# Editing a minibinder against CcmA

The target is the cytochrome c biogenesis ATP-binding export protein CcmA, from a Gammaproteobacteria bacterium.

Target sequence: MHFLEAQNISYKINDRNILSSITFDIGFGELVKISGRNGSGKTTLLKIIIGLTKQTKGSLTRKSEEKICFLGHKSGLKNYLTVRENLLIQGLKIDSLNLGLLEKFNLKRHIDNSVGTLSFGQQKKLSLIRILNAKERIIILDEPFVGLDEESKNILREFMDSIRKENRTLIFTSHIDLEDNYREIKIDD

Starting binder sequence: VDDDTEEILKAMKFMRDDSGLDELPTLRETDGRGSPESIKEFEKLVELYQEVNKFLYDKHNVWIVEI

Folding the sequences together gives this model.
């Protein structure tokens, strides 16, 4: 059973071709890496998949009833709210699990600091806490490894392995060839 | 675009809009850091953002952590 079928997807802005005739399908339970160079349209393709952007040409069929957790590349964190408050707006409880994740990311001592005082790497780790809590059947991540130290990358890899073991669906983008344990869709050929 | 896409875009615009909130850091940095009034203002903002996130999730089946 397919989660997603894409036929000849193209996207154009002001005579600039961002995506040119991309065709693929993704089944439930698949773990898929969408690879391509920066500027190849990876983020645009993800936005088309979740319905934030409409393709210029082609067709996309997605099962819309499934819950999706989407991590984009632009911060959705509220700089004027604290770490604690940003977790709360993401629907998370400040429980022992999430305090443990904050500790692993060296963010617990900052829990009542405004997010605007954190480095971009710290903010990236904070955004991952909602992903690490995700129960959605479909997980979609835009460049999730960028900005992470090696320990945090390993935490993310362990999460992705749990998605595989639970037979859930994962789609993520990457411009780096390091993550090779996944089905690959290359968009800049 | 359809009506669902428009609703998603409106909620995302709200979630990203920081304009006019320049004074929030000042409220936290007053001598009475954590004063009852400043705490209540931030709690109201958190509740508002939670409501918008829940609306997006319940109606459109997408939880957006970052854009």
């Amino acid at each position: 059973m397919h989660f997603l079928e894409a036929q000849n997807i193209s996207y154009k802005i002001n005579d600039r071709n961002i995506l040119s005739s991309i065709t693929f399908d993704i089944g439930f339970g698949e773990l898929v890496k969408i690879s391509g160079r920066n500027g190849s349209g990876k983020t645009t393709l993800l936005k088309i998949i979740i319905g934030l952007t409409k393709q210029t040409k082609g067709s996309l069929t997605r099962k819309s009833e499934e819950k999706i957790c989407f991590l984009g590349h632009k911060s959705g964190l509220k700089n004027y709210l604290t770490v604690r408050e940003n977790l709360l707006i993401q629907g998370l409880k400040i429980d022992s699990l999430n305090l443990g994740l904050l500790e692993k990311f060296n963010l617990k001592r900052h829990i009542d600091n405004s997010v605007g005082t954190l480095s971009f790497g710290q903010q990236k780790k904070l955004s991952l806490i909602r992903i690490l809590n995700a129960k959605e059947r479909i997980i979609i991540l835009d460049e999730p490894f960028v900005g992470l130290d090696e320990e945090s990358k390993n935490i993310l890899r362990e999460f992705m392995d749990s998605i595989r073991k639970e037979n859930r669906t994962l789609i993520f983008t990457s411009h780096i060839d390091l993550e090779d344990n996944y089905r690959e869709i290359k968009i800049d050929d | 675009v359809d009506d669902d896409t428009e609703e998603i875009l409106k909620a995302m615009k709200f979630m990203r809009d920081d304009s006019g909130l320049d004074e929030l850091p000042t409220l936290r940095e007053t001598d009475g850091r954590g004063s009852p009034e400043s705490i209540k203002e931030f709690e109201k903002l958190v509740e508002l953002y939670q409501e918008v996130n829940k609306f997006l999730y319940d109606k459109h089946n997408v939880w957006i952590v970052e854009i």

All structures and binding effects here are predicted by computer rather than measured.

## Val46Ile

What does Val46Ile do in the binder's third helix?

Predicted binding is about the same, so the starting design remains the incumbent, the best so far and the basis for the next variant. Valine rests against target Leu81, Glu85 and Ile89. The larger isoleucine keeps Glu85 and Ile89 but finds no new partner.

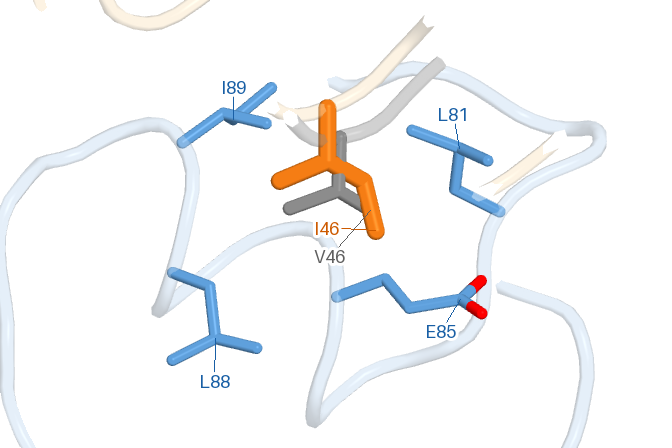
Val46Ile is shown with target Leu81, Glu85 and Ile89, with the old side chain gray, the new one orange and target residues blue. In every panel, a dashed line is a polar contact in that particular model; only those that persist from model to model count as bonds in the text.

## Arg16Leu + Leu21Ala

How does Arg16Leu + Leu21Ala, in the first and second helices, fare?

Predicted affinity falls, and both edits are dropped. Binder Arg16 only grazes target Lys78, whereas binder Leu21 lies against target Tyr80. Shortening the leucine may cost hydrophobic contact, but the variant cannot be placed reliably on the target, and neither edit is tested alone.

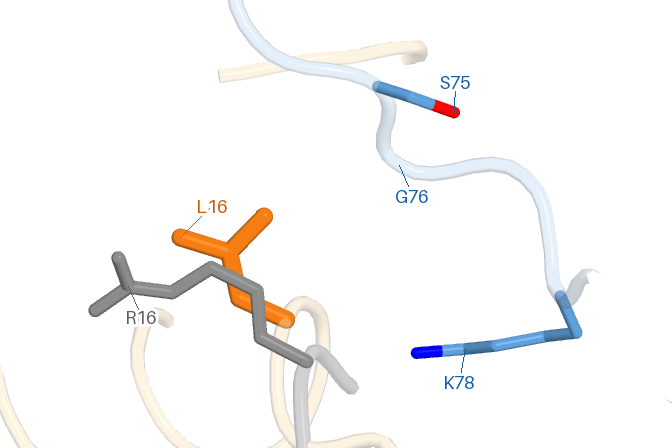
Arg16Leu is shown with target Ser75, Gly76 and Lys78.

## Val65Lys

What follows when Val65Lys puts a charge in the binder's C-terminal loop?

Predicted binding is weaker, and the incumbent stays. Valine touches target Leu71 and Arg130 while its backbone hydrogen-bonds to that of target Phe70. The variant's binding geometry is uncertain, but lysine plausibly suits neither a hydrophobic neighbor nor a positive one.

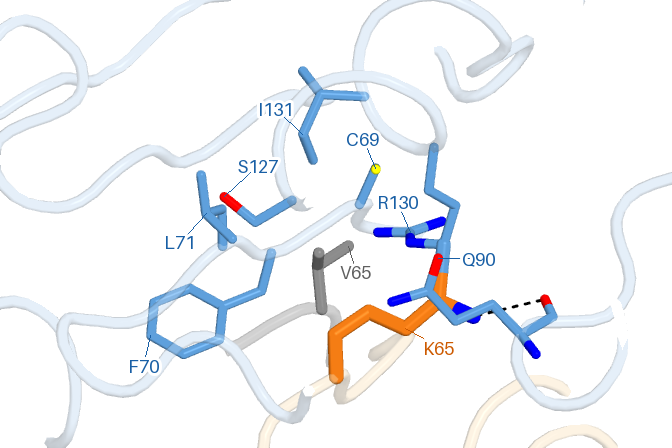
Val65Lys appears among target Phe70, Leu71 and Arg130.

## Trp63Val

What is the effect of Trp63Val in the binder's strand?

The edit is predicted to diminish binding and is discarded. Trp63 pairs its backbone with target Ile68 and Phe70, contacts target Cys69, Gln90 and Arg130, and hydrogen-bonds to Gln90. No dependable model of the new complex emerges, but valine probably cannot replace the broad indole ring.

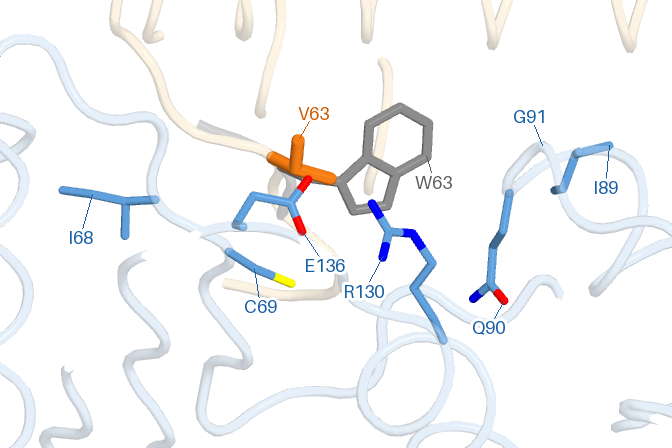
Trp63Val is drawn with target Ile68, Cys69, Gln90 and Arg130.

## Val65Asn

How does a neutral, polar side chain fare in Val65Asn?

Predicted affinity decreases, so valine stays. The variant's contacts are uncertain. An amide is costly to remove from water without hydrogen-bond partners, which may make it a poor substitute for valine against target Leu71 and Arg130.

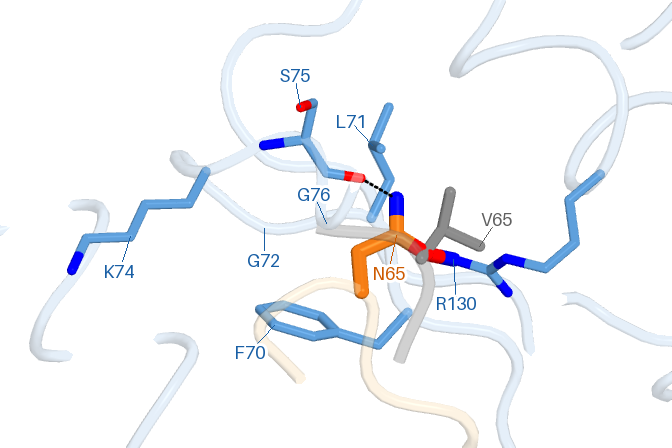
Val65Asn appears with target Phe70, Leu71, Gly72 and Arg130.

## Leu24Phe

What does Leu24Phe change in the second helix?

Predicted affinity holds roughly level, and the incumbent stands. Leucine leans on target Tyr80, while phenylalanine makes no lasting contact with the target. This particular contact therefore seems to contribute little.

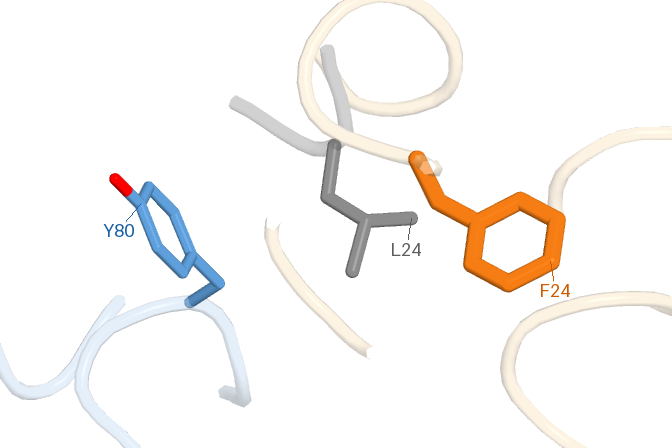
Leu24Phe is shown with target Tyr80.

## Val65Ile

What happens when Val65Ile adds a carbon to the loop side chain?

Predicted binding is stronger, and this variant becomes the incumbent. Isoleucine keeps valine's contacts, reaches target Cys69, Gln90, Ser127 and Ile131, and adds a backbone hydrogen bond with target Gly72. Fuller nonpolar packing apparently outweighs the contacts lost between binder Trp63 and target Cys69 and between binder Glu66 and target Ser127. A hydrophobic preference would also explain the lysine and asparagine results.

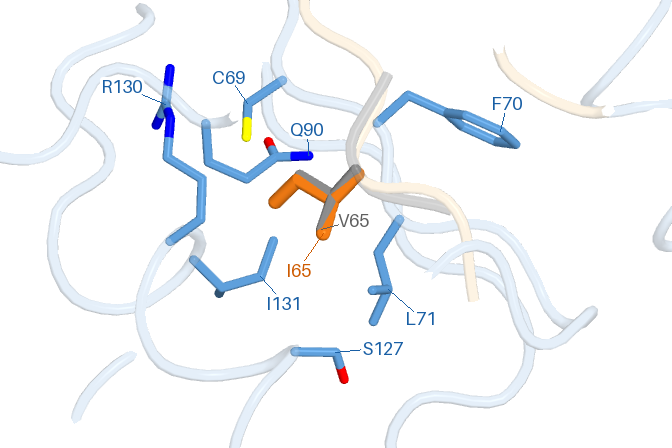
Val65Ile is drawn among target Cys69, Leu71, Gln90, Ser127, Arg130 and Ile131.

## Asp18Pro + Val62Ile

What comes of Asp18Pro + Val62Ile, in the loop after the first helix and in the strand?

Predicted affinity rises, and both edits are carried forward. Ile62 retains valine's contacts with target Ile50 and Ile68 and extends to Phe70. Neither the incumbent's Asp18 nor the new proline engages the target steadily. Binder Leu21 loses target Tyr80, and binder Gln50 loses target Ile89. Better hydrophobic filling or a stiffer loop could be responsible, but the pair cannot be separated.

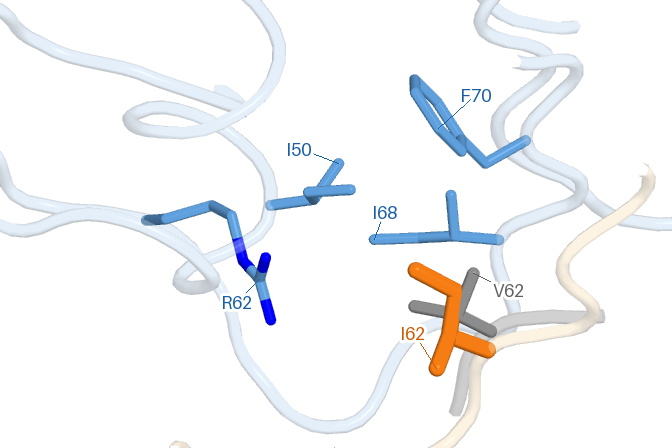
Val62Ile appears with target Ile50, Ile68 and Phe70.

## Ile62Tyr + Ile67Ala

How does Ile62Tyr + Ile67Ala, in the strand and at the C-terminus, compare?

Predicted binding is much weaker, and neither edit is kept. In the incumbent, Ile62 sits against target Ile50, Ile68 and Phe70, and Ile67 pairs its backbone with target Lys74. Tyrosine may be too bulky or polar, or alanine too small to settle the tail. Without a reliable structure of this complex, the cause stays open.

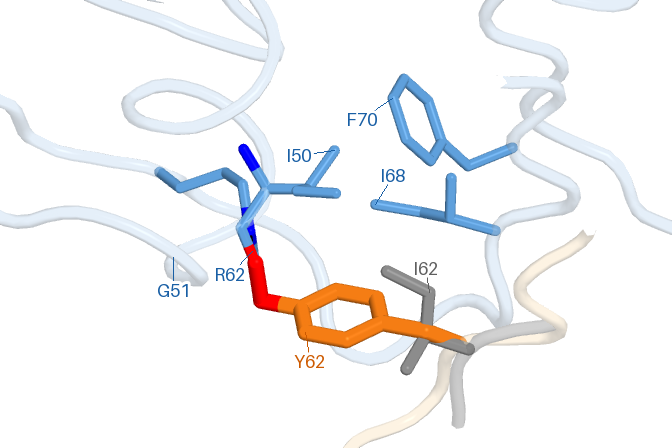
Ile62Tyr is shown with target Ile50, Ile68 and Phe70.

## Glu66Gly

What results when Glu66Gly removes a side chain from the C-terminal loop?

Predicted affinity increases, giving a new incumbent. Glutamate merely touches target Gly72, whereas glycine forms a backbone hydrogen bond with it. Binder Ile65 gains a hydrogen bond to target Gln90, and binder Ile67 gains target Lys47 and Phe70, although binder Ile64 loses Phe70. Glycine's flexibility may let the tail fit more closely.

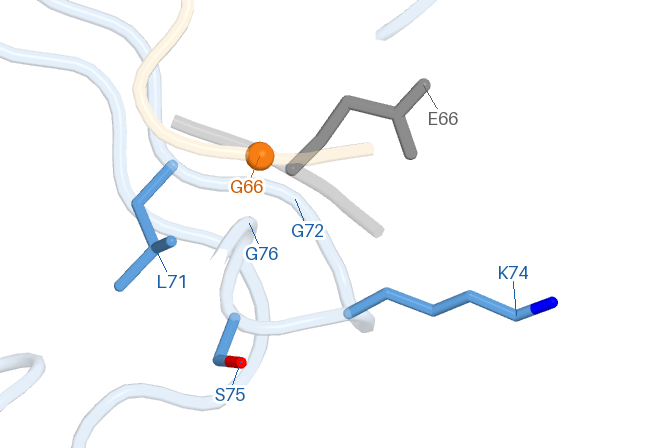
Glu66Gly is drawn with target Leu71, Gly72 and Lys74.

## Asn61His

What does Asn61His do just before the strand?

Predicted binding is essentially unchanged, so asparagine stays. Both residues hydrogen-bond to target Lys67 and pair with the backbone of target Ile68. Histidine trades a hydrogen bond to the backbone of target Ser64 for contact with target Glu65, apparently an even exchange.

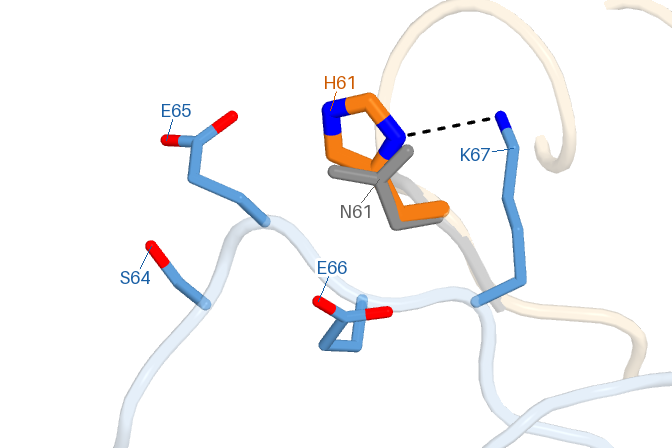
Asn61His appears with target Ser64, Glu65 and Lys67.

## Asp58Glu

How does Asp58Glu, a longer acid in the third helix, fare?

Predicted affinity hardly moves, and the edit is set aside. Either acid only brushes target Lys67, so the extra reach produces no new interaction.

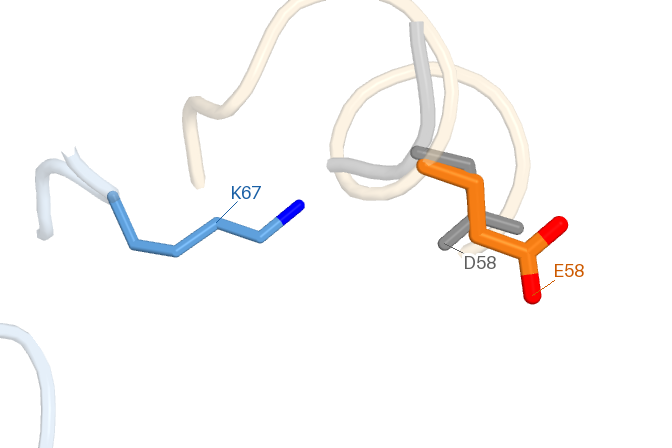
Asp58Glu is shown with target Lys67.

## Pro25Gln

What is the effect of Pro25Gln in the second helix?

The edit is predicted to boost binding and joins the incumbent. Both residues contact target Tyr80, but the surroundings shift. Binder Arg16 gains a backbone hydrogen bond to target Lys78, binder Pro18 meets that same lysine, and binder Leu21 reaches target Leu81. Binder Val46 leaves target Leu81, Glu85 and Ile89. Replacing the rigid proline may allow the helices to settle differently.

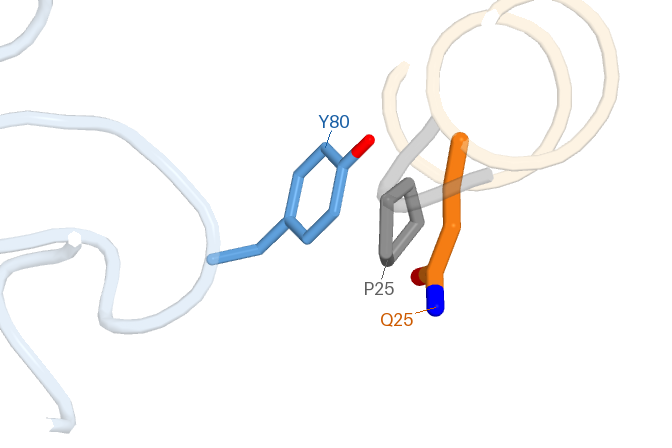
Pro25Gln is shown with target Tyr80, with the old binder overlaid on the new pose.

## Tyr57His

What follows from Tyr57His in the third helix?

Predicted affinity falls, and tyrosine is retained. Histidine preserves the hydrogen bonds to target Lys67 and Glu136 but no longer lies against Glu136, and binder Trp63 loses target Cys69. The larger ring's surface seems to matter beyond hydrogen bonding alone.

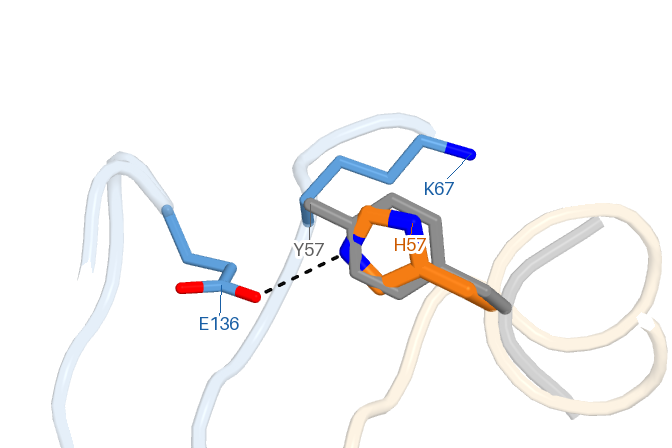
Tyr57His appears with target Lys67 and Glu136.

## Gln25Gly

What happens when Gln25Gly removes a side chain from the second helix?

Predicted affinity decreases sharply, so glutamine stays. Glycine scarcely reaches target Tyr80, and target Lys78 loses binder Pro18 while gaining binder Tyr49. Proline and glutamine both offer a side chain to Tyr80. Glycine lacks one and may also loosen the helix.

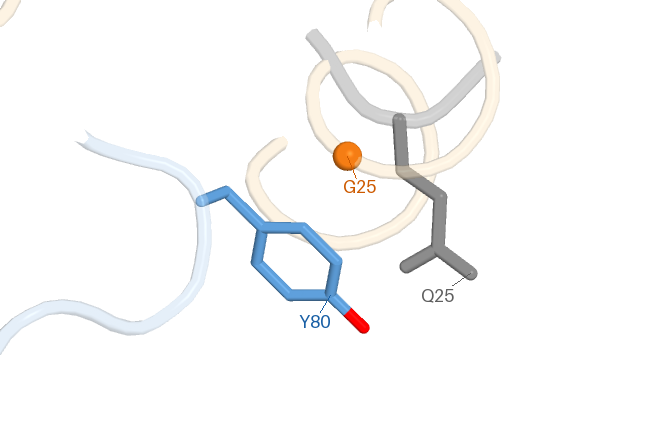
Gln25Gly is drawn with target Tyr80, with the old binder superimposed on the new pose.

## Ile64Glu + Ile65Arg

How does Ile64Glu + Ile65Arg fare where the strand meets the tail?

Predicted binding is far weaker, and both isoleucines remain. Binder position 64 only skims target Phe70 either way. Arg65 forms a salt bridge with target Glu136 but gives up target Leu71 and Ile131. Binder Ile62 and Trp63 also lose side-chain contact with target Phe70 and Cys69, respectively. Lost hydrophobic packing would fit the other variants at position 65, though Glu64 may share the blame.

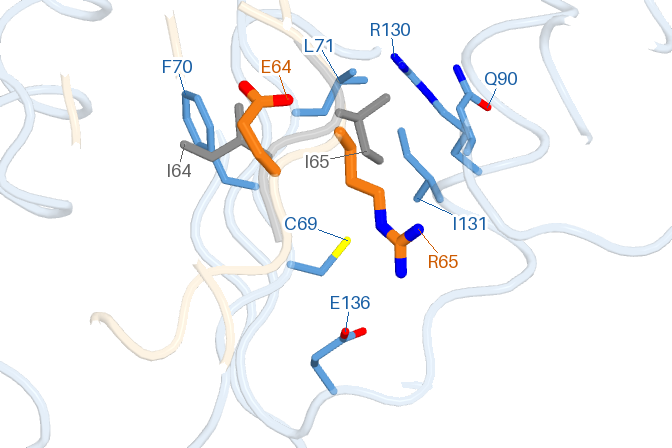
Ile64Glu + Ile65Arg is shown with target Phe70, Leu71, Arg130, Ile131 and Glu136.

## Tyr49Arg

What does Tyr49Arg do in the third helix?

It is predicted to diminish binding and is not adopted. Arginine still touches target Ile89 but brings a positive charge near target Lys78. That lysine loses its contacts with binder Arg16 and Pro18, though it gains binder Leu21. Charge repulsion is a likely cause.

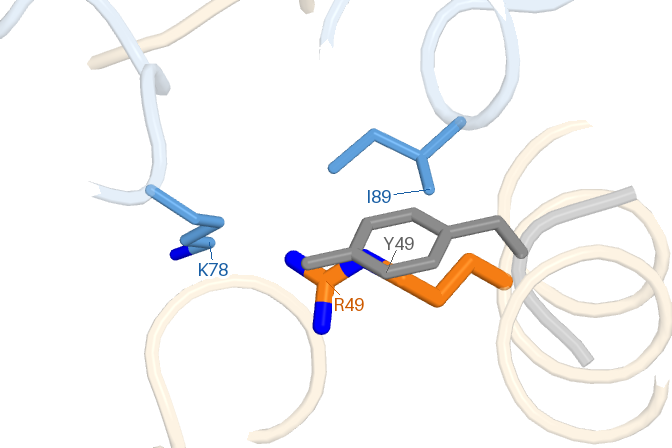
Tyr49Arg appears with target Lys78 and Ile89.

## Tyr49Phe

What changes when Tyr49Phe removes the ring's hydroxyl?

Predicted binding is about as strong as before, and the incumbent stands. Both rings rest on target Ile89, suggesting that the hydroxyl is dispensable.

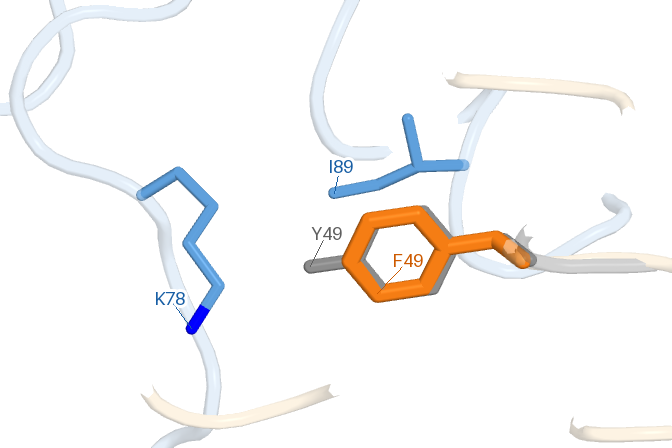
Tyr49Phe is drawn with target Lys78 and Ile89.

## Asp18Pro + Pro25Gln + Val62Ile + Val65Ile + Glu66Gly

The best design overall carries these edits. Its predicted binding is much stronger than the starting design's, and its interface is modelled with confidence.

Final binder sequence: VDDDTEEILKAMKFMRDPSGLDELQTLRETDGRGSPESIKEFEKLVELYQEVNKFLYDKHNIWIIGI

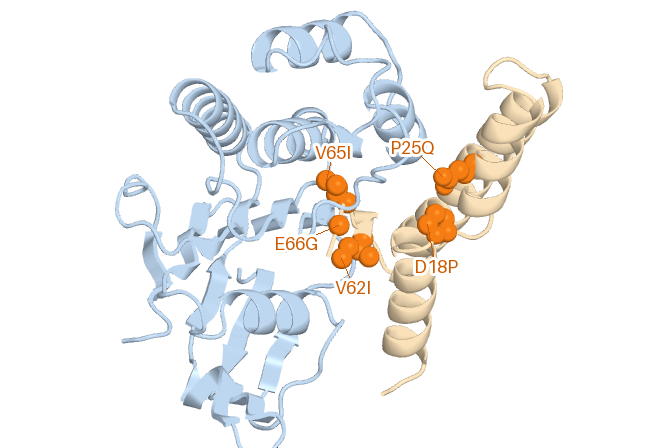
The whole final complex shows the target in pale blue, the binder in pale orange and the side chains that differ from the start as orange spheres.

## What CcmA wants from a binder

The predictions favor a strand and tail, binder positions 61 to 67, whose backbone pairs with target Ile68, Phe70, Gly72 and Lys74. Along it they favor a broad aromatic at 63, isoleucine at 65 against target Leu71 and Ile131, and glycine at 66. Binder Ile62 fits target Ile50, Ile68 and Phe70, although its benefit is seen only together with Pro18.

On the binder's helices, they favor glutamine at 25 against target Tyr80, an uncharged aromatic at 49 against target Ile89, and tyrosine at 57 against target Lys67 and Glu136. The final model also has contacts that no edit probes: the first helix covers target Leu52, binder Phe42 meets target Leu81, Leu88 and Ile89, and binder Arg28 and Arg33 form salt bridges with target Glu85.

Modest edits at binder positions 24, 46, 58 and 61 make little predicted difference. The predictions disfavor polar or charged residues at 65, valine at 63, histidine at 57, glycine at 25, and a positive charge at 49 beside target Lys78.